A minibinder against a poly [ADP-ribose] polymerase from Nitidulidae

The target sequence is: MNDLSSGIESLQLSSRSVEETKIIRKNHAFLRDVLLFAPEFGSWKNQTFDKPFHLVLGKFPSVNERFDGTMRLRNYTVQNVVRVENPFLLAQYYLKKIQIEKRNATVGEKKYFHGTKGHNVVPICLNNFNWRKVVTGKFGHGISFSPRSDYSRHSCSFMFNLEKSEIKKYLFAYDNEISDYYYAMFYVKVLQGNEHYGSHHTFVPNPGYDTTTNGKGTVYVKYEDAEFYPEYIVLMT

The starting binder, 74 residues long, is: GLTEEQKLSEKIADQAEELMKELGEDDDEDAKALKKAYDAFKKTGYDTKENISKKEDLFLQIAQAMIRIQQKQQ

Predicted starting complex, target first:
């Protein structure tokens, strides 16, 4: 249950030189302590903290299965799934989850799709979604998500080439050829919390609520930092 | 004695103090939030259920501010 002692022992073994960059060393130690609350971190075998985030190509069948199971048009195929390994965003997500758990009985952790343009992929991986940049929204002025890949496909545009994009410099231990053009769609962990119906007049949820919805189970809108984590990128054609 | 979670909170508060020394007086909003939460954390004891809950809230504020500062330092 408590992995803290294991994490502490690891940090003690890795503390080699105090004369190295002290701020960076302390930042890594603290970040590892917070990430003891994040089960996903245990599976990040190649995390070295040398970049703001890493992109790891892998076989993530549950992501593929969820994509295929909700793509009604069947004219898009998952070619690759990439895991986003950003320890700062993951730590912020779990600190927010703990905070919500203290004030609410139910967190309602969900996984949803978010379609976006190719040029937004790196900024989202680096800094997360930014709800403050949303100008309009039929069900509220926040970041929209959907449990359905076909619904989120409507927001995807402009295929991108992996080899030509800034995404390539974040691929960790990349040994496969990814030379084609793809649409990109995020598969996102979301702290749903309490929900109510939203409209284009909604700029913030009612007191006691965290999420707005279209009432049809296809749109969920979030308004607070760190209540989502962009865990996977689905590359599709 | 302190619980294991309270020991972790005190360890992280010590790290927060070190970070604040390195930042000095900083107009950054996250640095201000860190100092405010840290000062309140040190003033709050473990002597009542209310104070324990308050200290947990302050710990979360400390940790959140530290992570935002560290992310900006990358």
């Amino acid at each position: 249950m408590n992995d803290l002692s294991s994490g502490i022992e690891s940090l003690q073994l890795s503390s080699r030189s105090v004369e190295e960059t002290k701020i960076i060393r302390k930042n890594h130690a603290f970040l590892r302590d917070v990430l003891l609350f994040a089960p996903e971190f245990g599976s990040w075998k190649n995390q070295t903290f040398d970049k703001p985030f890493h992109l790891v190509l892998g076989k993530f069948p549950s992501v593929n299965e969820r994509f295929d199971g909700t793509m009604r048009l069947r004219n898009y195929t998952v070619q690759n799934v990439v895991r986003v390994e950003n320890p700062f965003l993951l730590a912020q997500y779990y600190l927010k989850k703990i905070q919500i758990e203290k004030r609410n009985a139910t967190v309602g952790e969900k996984k949803y799709f978010h379609g976006t343009k190719g040029h937004n992929v790196v900024p989202i991986c680096l800094n997360n979604f930014n709800w403050r940049k949303v100008v309009t929204g039929k069900f509220g002025h926040g970041i929209s998500f959907s449990p359905r890949s076909d619904y989120s496909r409507h927001s995807c545009s402009f295929m991108f080439n992996l080899e030509k994009s800034e995404i390539k410099k974040y691929l960790f231990a990349y040994d496969n050829e990814i030379s084609d053009y793809y649409y990109a769609m995020f598969y996102v962990k979301v702290l749903q919390g309490n929900e109510h119906y939203g409209s284009h007049h909604t700029f913030v949820p009612n007191p006691g609520y965290d999420t707005t919805t279209n009432g049809k189970g296809t749109v969920y809108v979030k308004y607070e930092d760190a209540e989502f984590y962009p865990e996977y990128i689905v590359l599709m054609t | 004695g302190l619980t294991e979670e309270q020991k972790l909170s005190e360890k992280i508060a010590d790290q927060a103090e070190e970070l604040m020394k390195e930042l000095g007086e900083d107009d950054d909003e996250d640095a201000k939030a860190l100092k405010k939460a840290y000062d309140a954390f040190k003033k709050t004891g473990y002597d009542t259920k209310e104070n324990i809950s308050k200290k947990e809230d302050l710990f979360l504020q400390i940790a959140q501010a530290m992570i935002r500062i560290q992310q900006k330092q990358q």

The site is a mostly helical surface of the target, with hydrophobic Phe30, Phe88, Leu95 and Ile98 among polar Lys26, Asn27, Asp33, Gln92, Gln99 and Lys102. The binder meets it with helices 1 and 3. Every structure here is computed, and every effect on binding is a judgment from a predicted interface, with nothing measured. Each round changes the incumbent, the best design so far.

Round 1. We swap isoleucine 67 to valine, in helix 3, and the design ranks better. Both side chains pack against the target's Phe30, Phe88, Ala91 and Gln92, so the contacts don't explain the gain. Perhaps valine, one carbon smaller, fits this hydrophobic spot more comfortably. Val67 joins the incumbent.

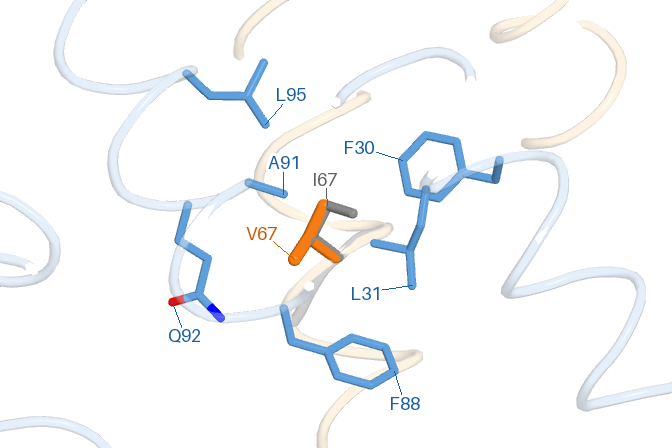
Isoleucine 67 to valine, with the old side chain gray, the new one orange, and target residues including Phe30, Phe88 and Ala91 blue. Only one of the repeated predictions is pictured each time, with dashes for its possible hydrogen bonds; the text follows the consensus of the predictions, so the two can differ.

Round 2. Changing glutamine 70 to asparagine, also in helix 3, leaves the ranking about level. Glutamine hydrogen-bonds to the target's Asn27 and packs on it and Phe30. The shorter amide loses the bond and trades Phe30 for Phe88, apparently an even exchange. The incumbent stays.

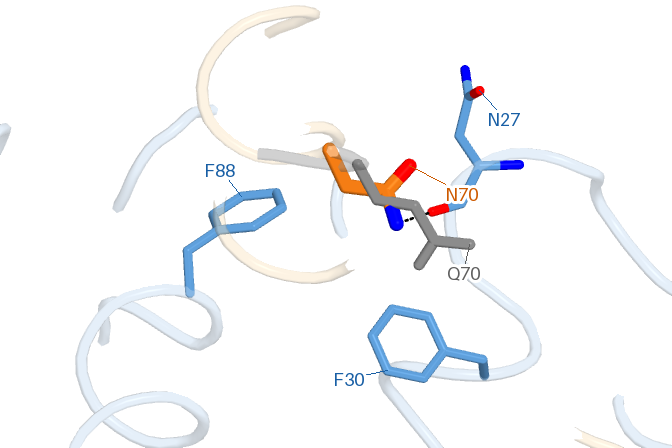
Glutamine 70 to asparagine, beside target Asn27, Phe30 and Phe88.

Round 3. In helix 1, glutamate 5 to lysine ranks about the same and is set aside. Neither residue makes steady contact with the target, which probably explains why reversing the charge matters so little.

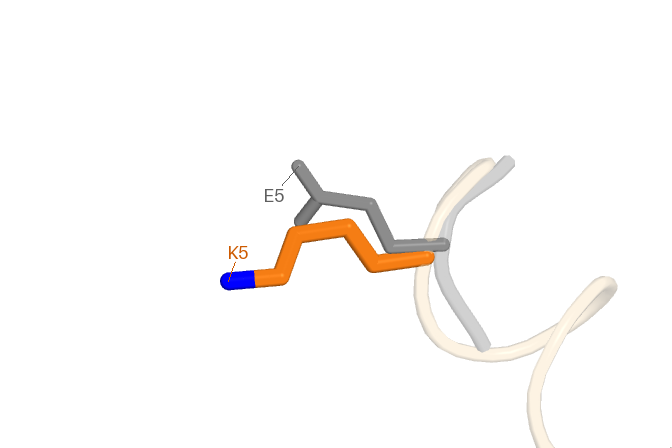
Glutamate 5 to lysine, with no target residue near enough to draw.

Round 4. With alanine 63 to tyrosine, the design ranks far worse. Alanine's methyl group rests on the target's Leu95 from the middle of helix 3, while the variant has no reliable docked model. The likely reading is that this close approach leaves no room for a ring.

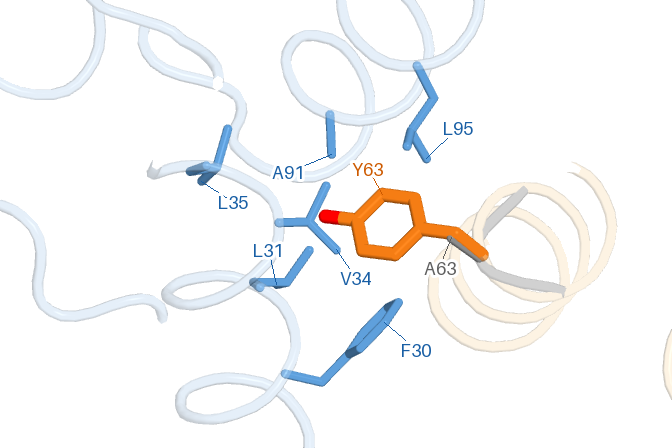
Alanine 63 to tyrosine, laid onto the earlier pose, among target Phe30, Leu31, Val34 and Leu95.

Round 5. Glutamate 22 to alanine makes little difference to the ranking. This helix 1 position gives up its salt bridge to the target's Lys26, and binder Leu8 slips off target Phe37. Neither contact seems essential, but we keep the incumbent.

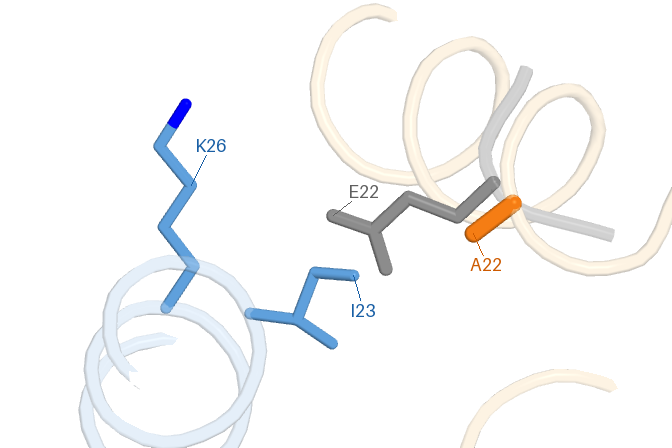
Glutamate 22 to alanine, near target Ile23 and Lys26.

Round 6. Next, serine 53 to glutamate ranks worse. From helix 3, serine hydrogen-bonds to the target's Lys102 through both backbone and side chain. Glutamate might seem a natural partner for lysine, yet it finds no steady contact, and binder Glu56 stops packing on Lys102 too. A hydrogen bond gained between binder Gln73 and target Asn27 evidently doesn't compensate.

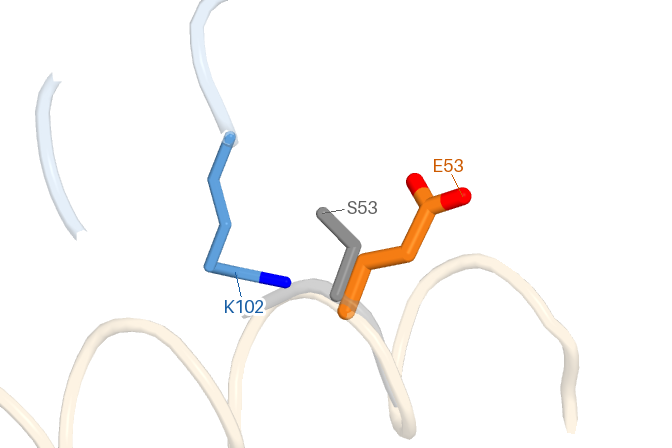
Serine 53 to glutamate, with target Lys102.

Round 7. We combine glutamate 18 to leucine, glutamate 22 to lysine and glutamate 56 to arginine, and the result ranks far worse. Originally Glu18 grazes the target's Lys26, Glu22 forms a salt bridge with it, and Glu56 packs on target Lys102. The variant cannot be placed with confidence. Putting positive charges beside both lysines plausibly causes repulsion, though no swap is isolated.

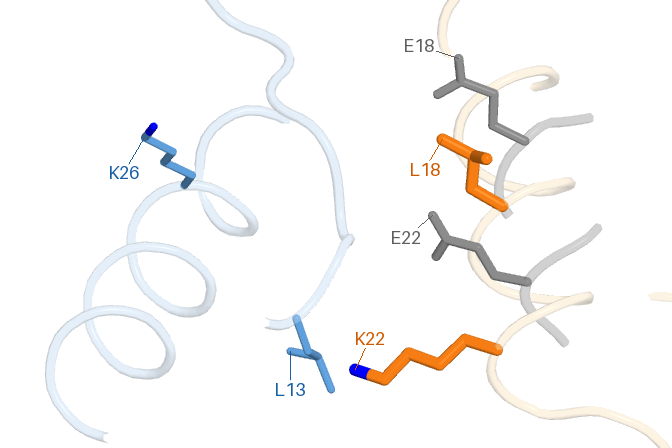
Glutamate 22 to lysine and glutamate 18 to leucine, with target Leu13 and Lys26.

Round 8. At the binder's C-terminal end, arginine 68 to glutamate, glutamine 70 to methionine and glutamine 74 to leucine together rank worse. Glu68 hydrogen-bonds to target Gln92, which arginine only brushed. Met70 loses the bond to target Asn27 but adds packing on Phe88, and Leu74, in the tail, reaches target Pro52 as well as Phe88. Binder Leu8 leaves target Phe37. These mixed changes offer no clear explanation.

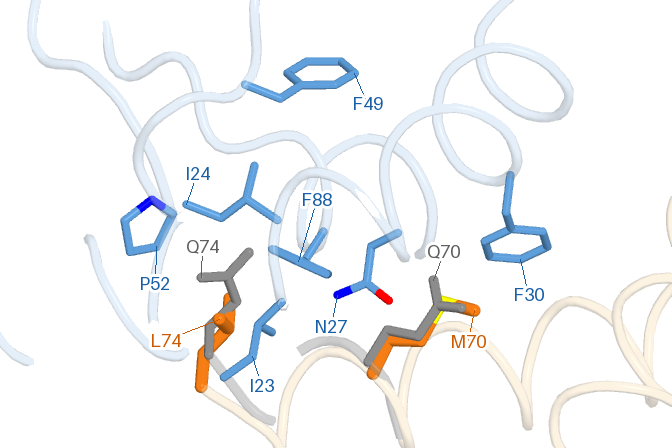
Glutamine 70 to methionine and glutamine 74 to leucine, with target Asn27, Phe30, Pro52 and Phe88.

Round 9. Lysine 11 to asparagine, glutamate 22 to glutamine and glutamine 64 to glutamate rank far worse as a set, and no trustworthy pose emerges. The swaps remove the charges that pair with the target's Asp33 and Lys26, and put an acid where Gln64 packs on target Leu95 and hydrogen-bonds to Gln99. Since alanine was tolerated at 22, suspicion falls more on 11 and 64.

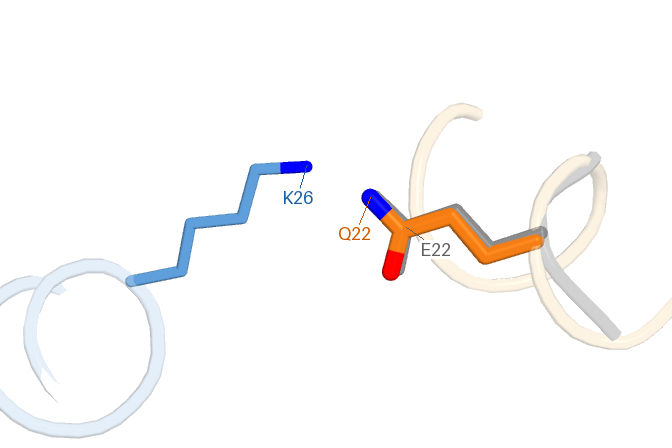
Glutamate 22 to glutamine, laid onto the earlier pose, beside target Lys26.

Round 10. Now we try leucine 8 to tyrosine, glutamate 18 to threonine and glutamine 64 to arginine, and the design ranks far worse. In the incumbent, Leu8 packs on the target's Asp33 and Phe37, Glu18 skims Lys26, and Gln64 engages Leu95 and Gln99. The variant's placement is uncertain, so crowding by tyrosine or arginine is only a guess.

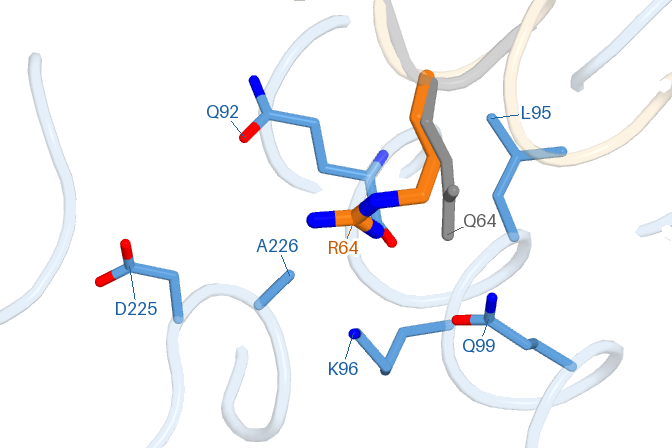
Glutamine 64 to arginine, laid onto the earlier pose, near target Gln92, Leu95, Lys96 and Gln99.

Round 11. Glutamate 5 to lysine, leucine 19 to lysine and glutamine 70 to asparagine together rank better. Position 5 still has no steady partner. Leu19, in helix 1, had none either, but lysine's long, amine-tipped side chain hydrogen-bonds to the target's Asn27. Asn70 packs on Asn27, giving up glutamine's bond to it and the contact with target Phe30. The swaps at 5 and 70 were each neutral alone, which points toward Lys19, although it is never tested by itself. All three enter the incumbent.

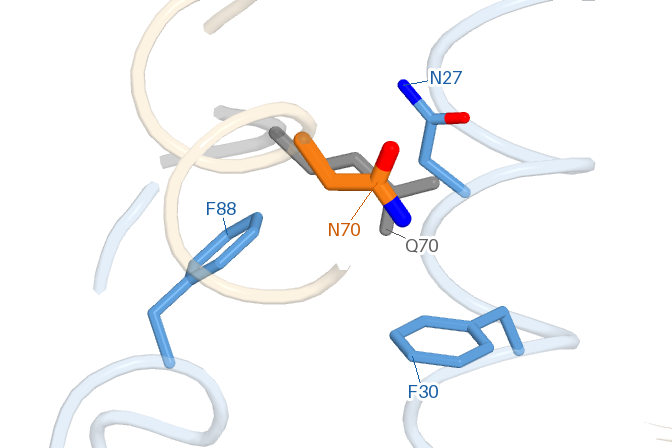
Glutamine 70 to asparagine, with target Asn27, Phe30 and Phe88.

Round 12. At the end of helix 3, glutamine 73 to tryptophan ranks worse. A hydrogen bond to the target's Asn27 gives way to packing on Ile23, and farther off, binder Glu56 loses its salt bridge to target Lys102. The ring's contact seems a poor return for those polar links.

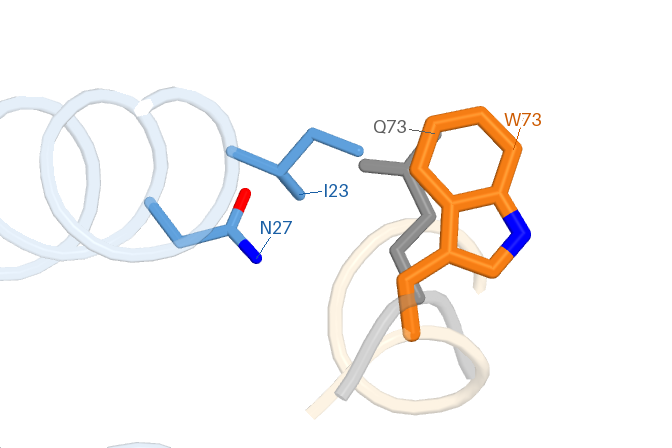
Glutamine 73 to tryptophan, with target Ile23 and Asn27.

Round 13. Taken together, lysine 11 to valine, glutamate 56 to asparagine and leucine 60 to phenylalanine rank far worse. Lys11 and Glu56 had salt bridges to the target's Asp33 and Lys102, and Leu60 packed on its Ile98 and Gln99. No dependable pose remains to inspect. Lost charge pairing, extra bulk or both could be responsible.

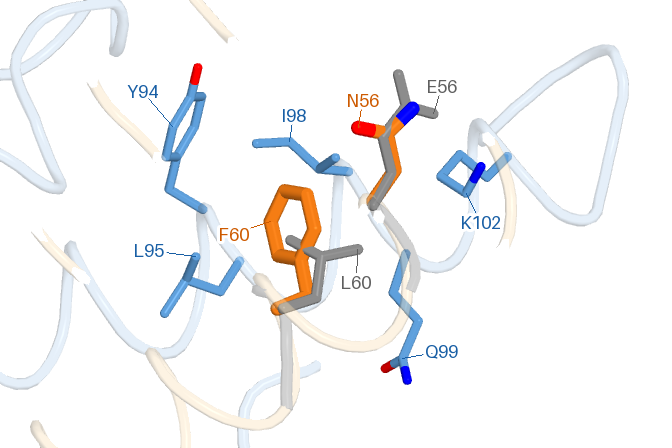
Leucine 60 to phenylalanine and glutamate 56 to asparagine, laid onto the earlier pose, with target Ile98, Gln99 and Lys102.

Round 14. The design ranks worse with aspartate 57 to methionine, glutamine 71 to tryptophan and glutamine 73 to arginine, all in helix 3. Met57 packs on the target's Lys102 and Arg103 in place of a salt bridge to Lys102. Trp71 spreads over target Phe88, Leu89, Gln92 and Asn127 but drops the hydrogen bond to Gln92. Arg73 lets go of target Asn27, and binder Ser53 loses its bond to Lys102. Again, broader packing appears not to repay lost polar contacts.

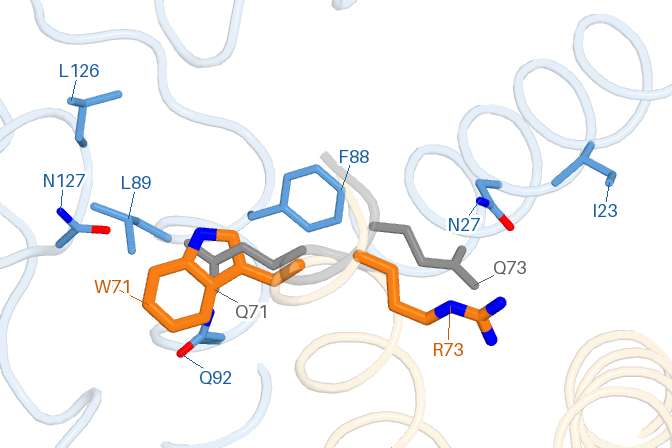
Glutamine 71 to tryptophan and glutamine 73 to arginine, with target Asn27, Phe88, Leu89, Gln92 and Asn127.

Round 15. Leucine 60 to serine, glutamine 64 to leucine and glutamine 71 to leucine leave the design ranking far worse. Small Ser60 keeps the target's Ile98 but loses Gln99, and the new leucines still pack but cannot hydrogen-bond to target Gln99 and Gln92. Binder Ser53 and Asp57 lose their bonds to target Lys102, and Val67 leaves target Phe88. Binder Lys5 now touches target Phe37, while binder Arg68 nears the like-charged target Lys96. Helix 3 seems to loosen along its length.

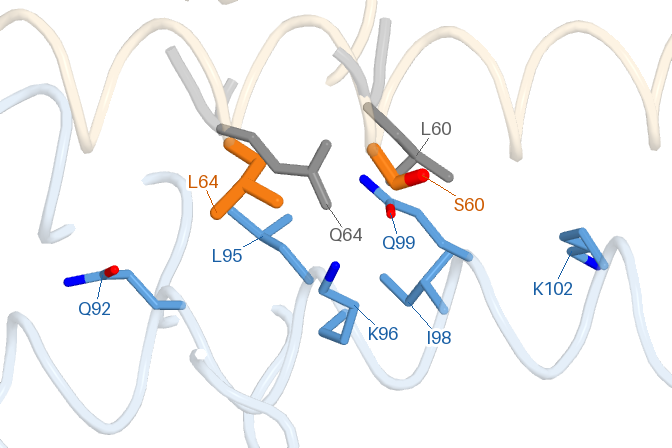
Glutamine 64 to leucine and leucine 60 to serine, with target Gln92, Leu95, Ile98 and Gln99.

Round 16. On its own, glutamate 22 to glutamine ranks about level. The neutral amide trades the salt bridge to the target's Lys26 for packing on Ile23. As with alanine, the charge looks dispensable, and the incumbent is unchanged.

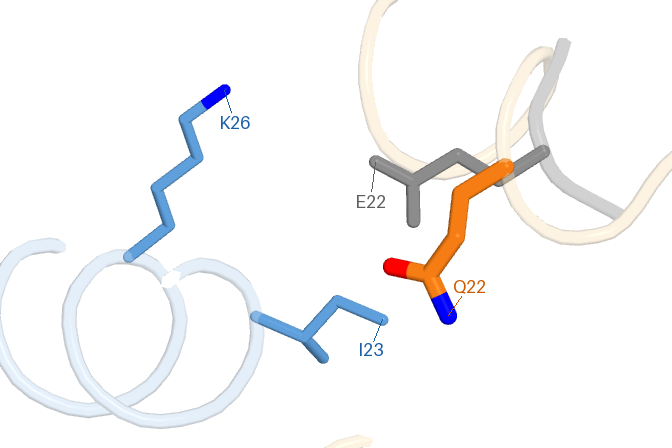
Glutamate 22 to glutamine, with target Ile23 and Lys26.

Round 17. We swap lysine 11 to phenylalanine, glutamate 22 to phenylalanine and glutamine 64 to leucine, and the design ranks far worse. Both salt bridges go: Phe11 hardly reaches the target's Asp33, and Phe22 has no steady partner. Leu64 packs on target Gln92 and Leu95 without the bond to Gln99. The binder shifts, and its Leu8 leaves target Phe37. Hydrophobic side chains may be unable to hold the alignment that the polar ones set.

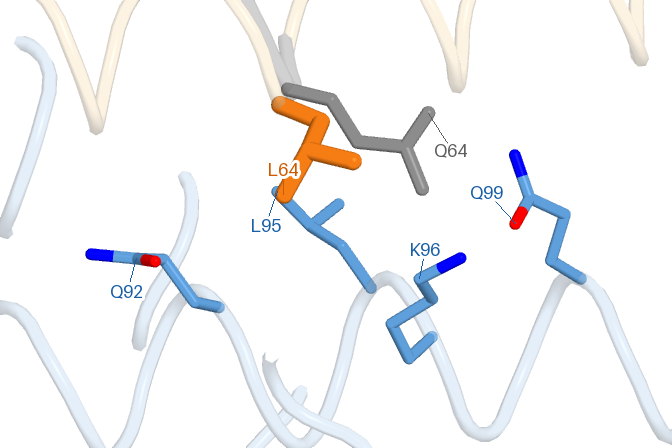
Glutamine 64 to leucine, with target Gln92, Leu95, Lys96 and Gln99.

Round 18. Lysine 11 to histidine, isoleucine 12 to histidine and methionine 66 to leucine rank far worse in combination, with no convincing docked structure. Lys11 had paired with the target's Asp33, Ile12 had packed on Phe30, Asp33 and Val34, and Met66 on Phe30. Histidine is mostly uncharged yet polar, so it may replace neither lysine's charge nor isoleucine's packing, but we cannot apportion blame.

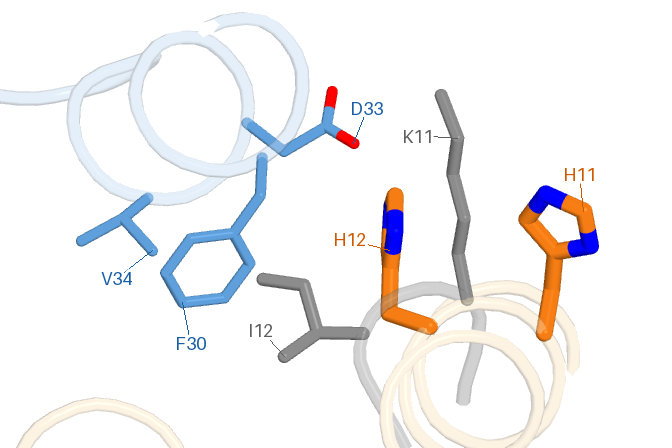
Isoleucine 12 to histidine and lysine 11 to histidine, laid onto the earlier pose, with target Phe30, Asp33 and Val34.

The best design is the incumbent from round 11, carrying Lys5, Lys19, Val67 and Asn70. It ranks far better than the start, and its interface is predicted with confidence.

Its sequence is: GLTEKQKLSEKIADQAEEKMKELGEDDDEDAKALKKAYDAFKKTGYDTKENISKKEDLFLQIAQAMVRINQKQQ

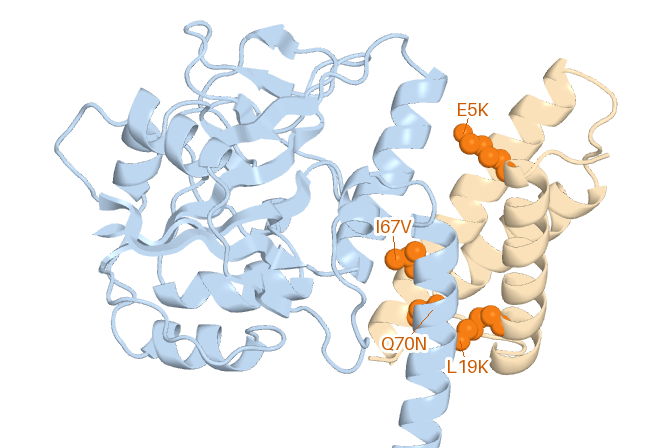
The final complex, with the target pale blue, the binder pale orange and the side chains that differ from the start as orange spheres.

So what does this target want? The predictions favor a closely fitted hydrophobic center: valine at binder position 67 against target Phe30, Leu31, Phe88 and Ala91, and small alanine at 63 against Leu95. Binder Ile12 and Met66 also cover Phe30, and Leu60 covers Ile98.

Around that center, they favor matched polar partners. Binder Ser53, Glu56 and Asp57 gather around target Lys102, and binder Lys19 and Gln73 hydrogen-bond to target Asn27. Binder Lys11 pairs with target Asp33, while binder Gln64 and Gln71 bond to target Gln99 and Gln92. Of these, only 53 and 73 are changed singly, so the case for the rest is less direct.

Position 5 accepts either charge, 22 tolerates alanine or glutamine, and 70 takes either amide. The predictions argue against a large ring at 63, glutamate at 53 and, more tentatively, positive charges facing the target's lysines or trading polar contacts for hydrophobic bulk.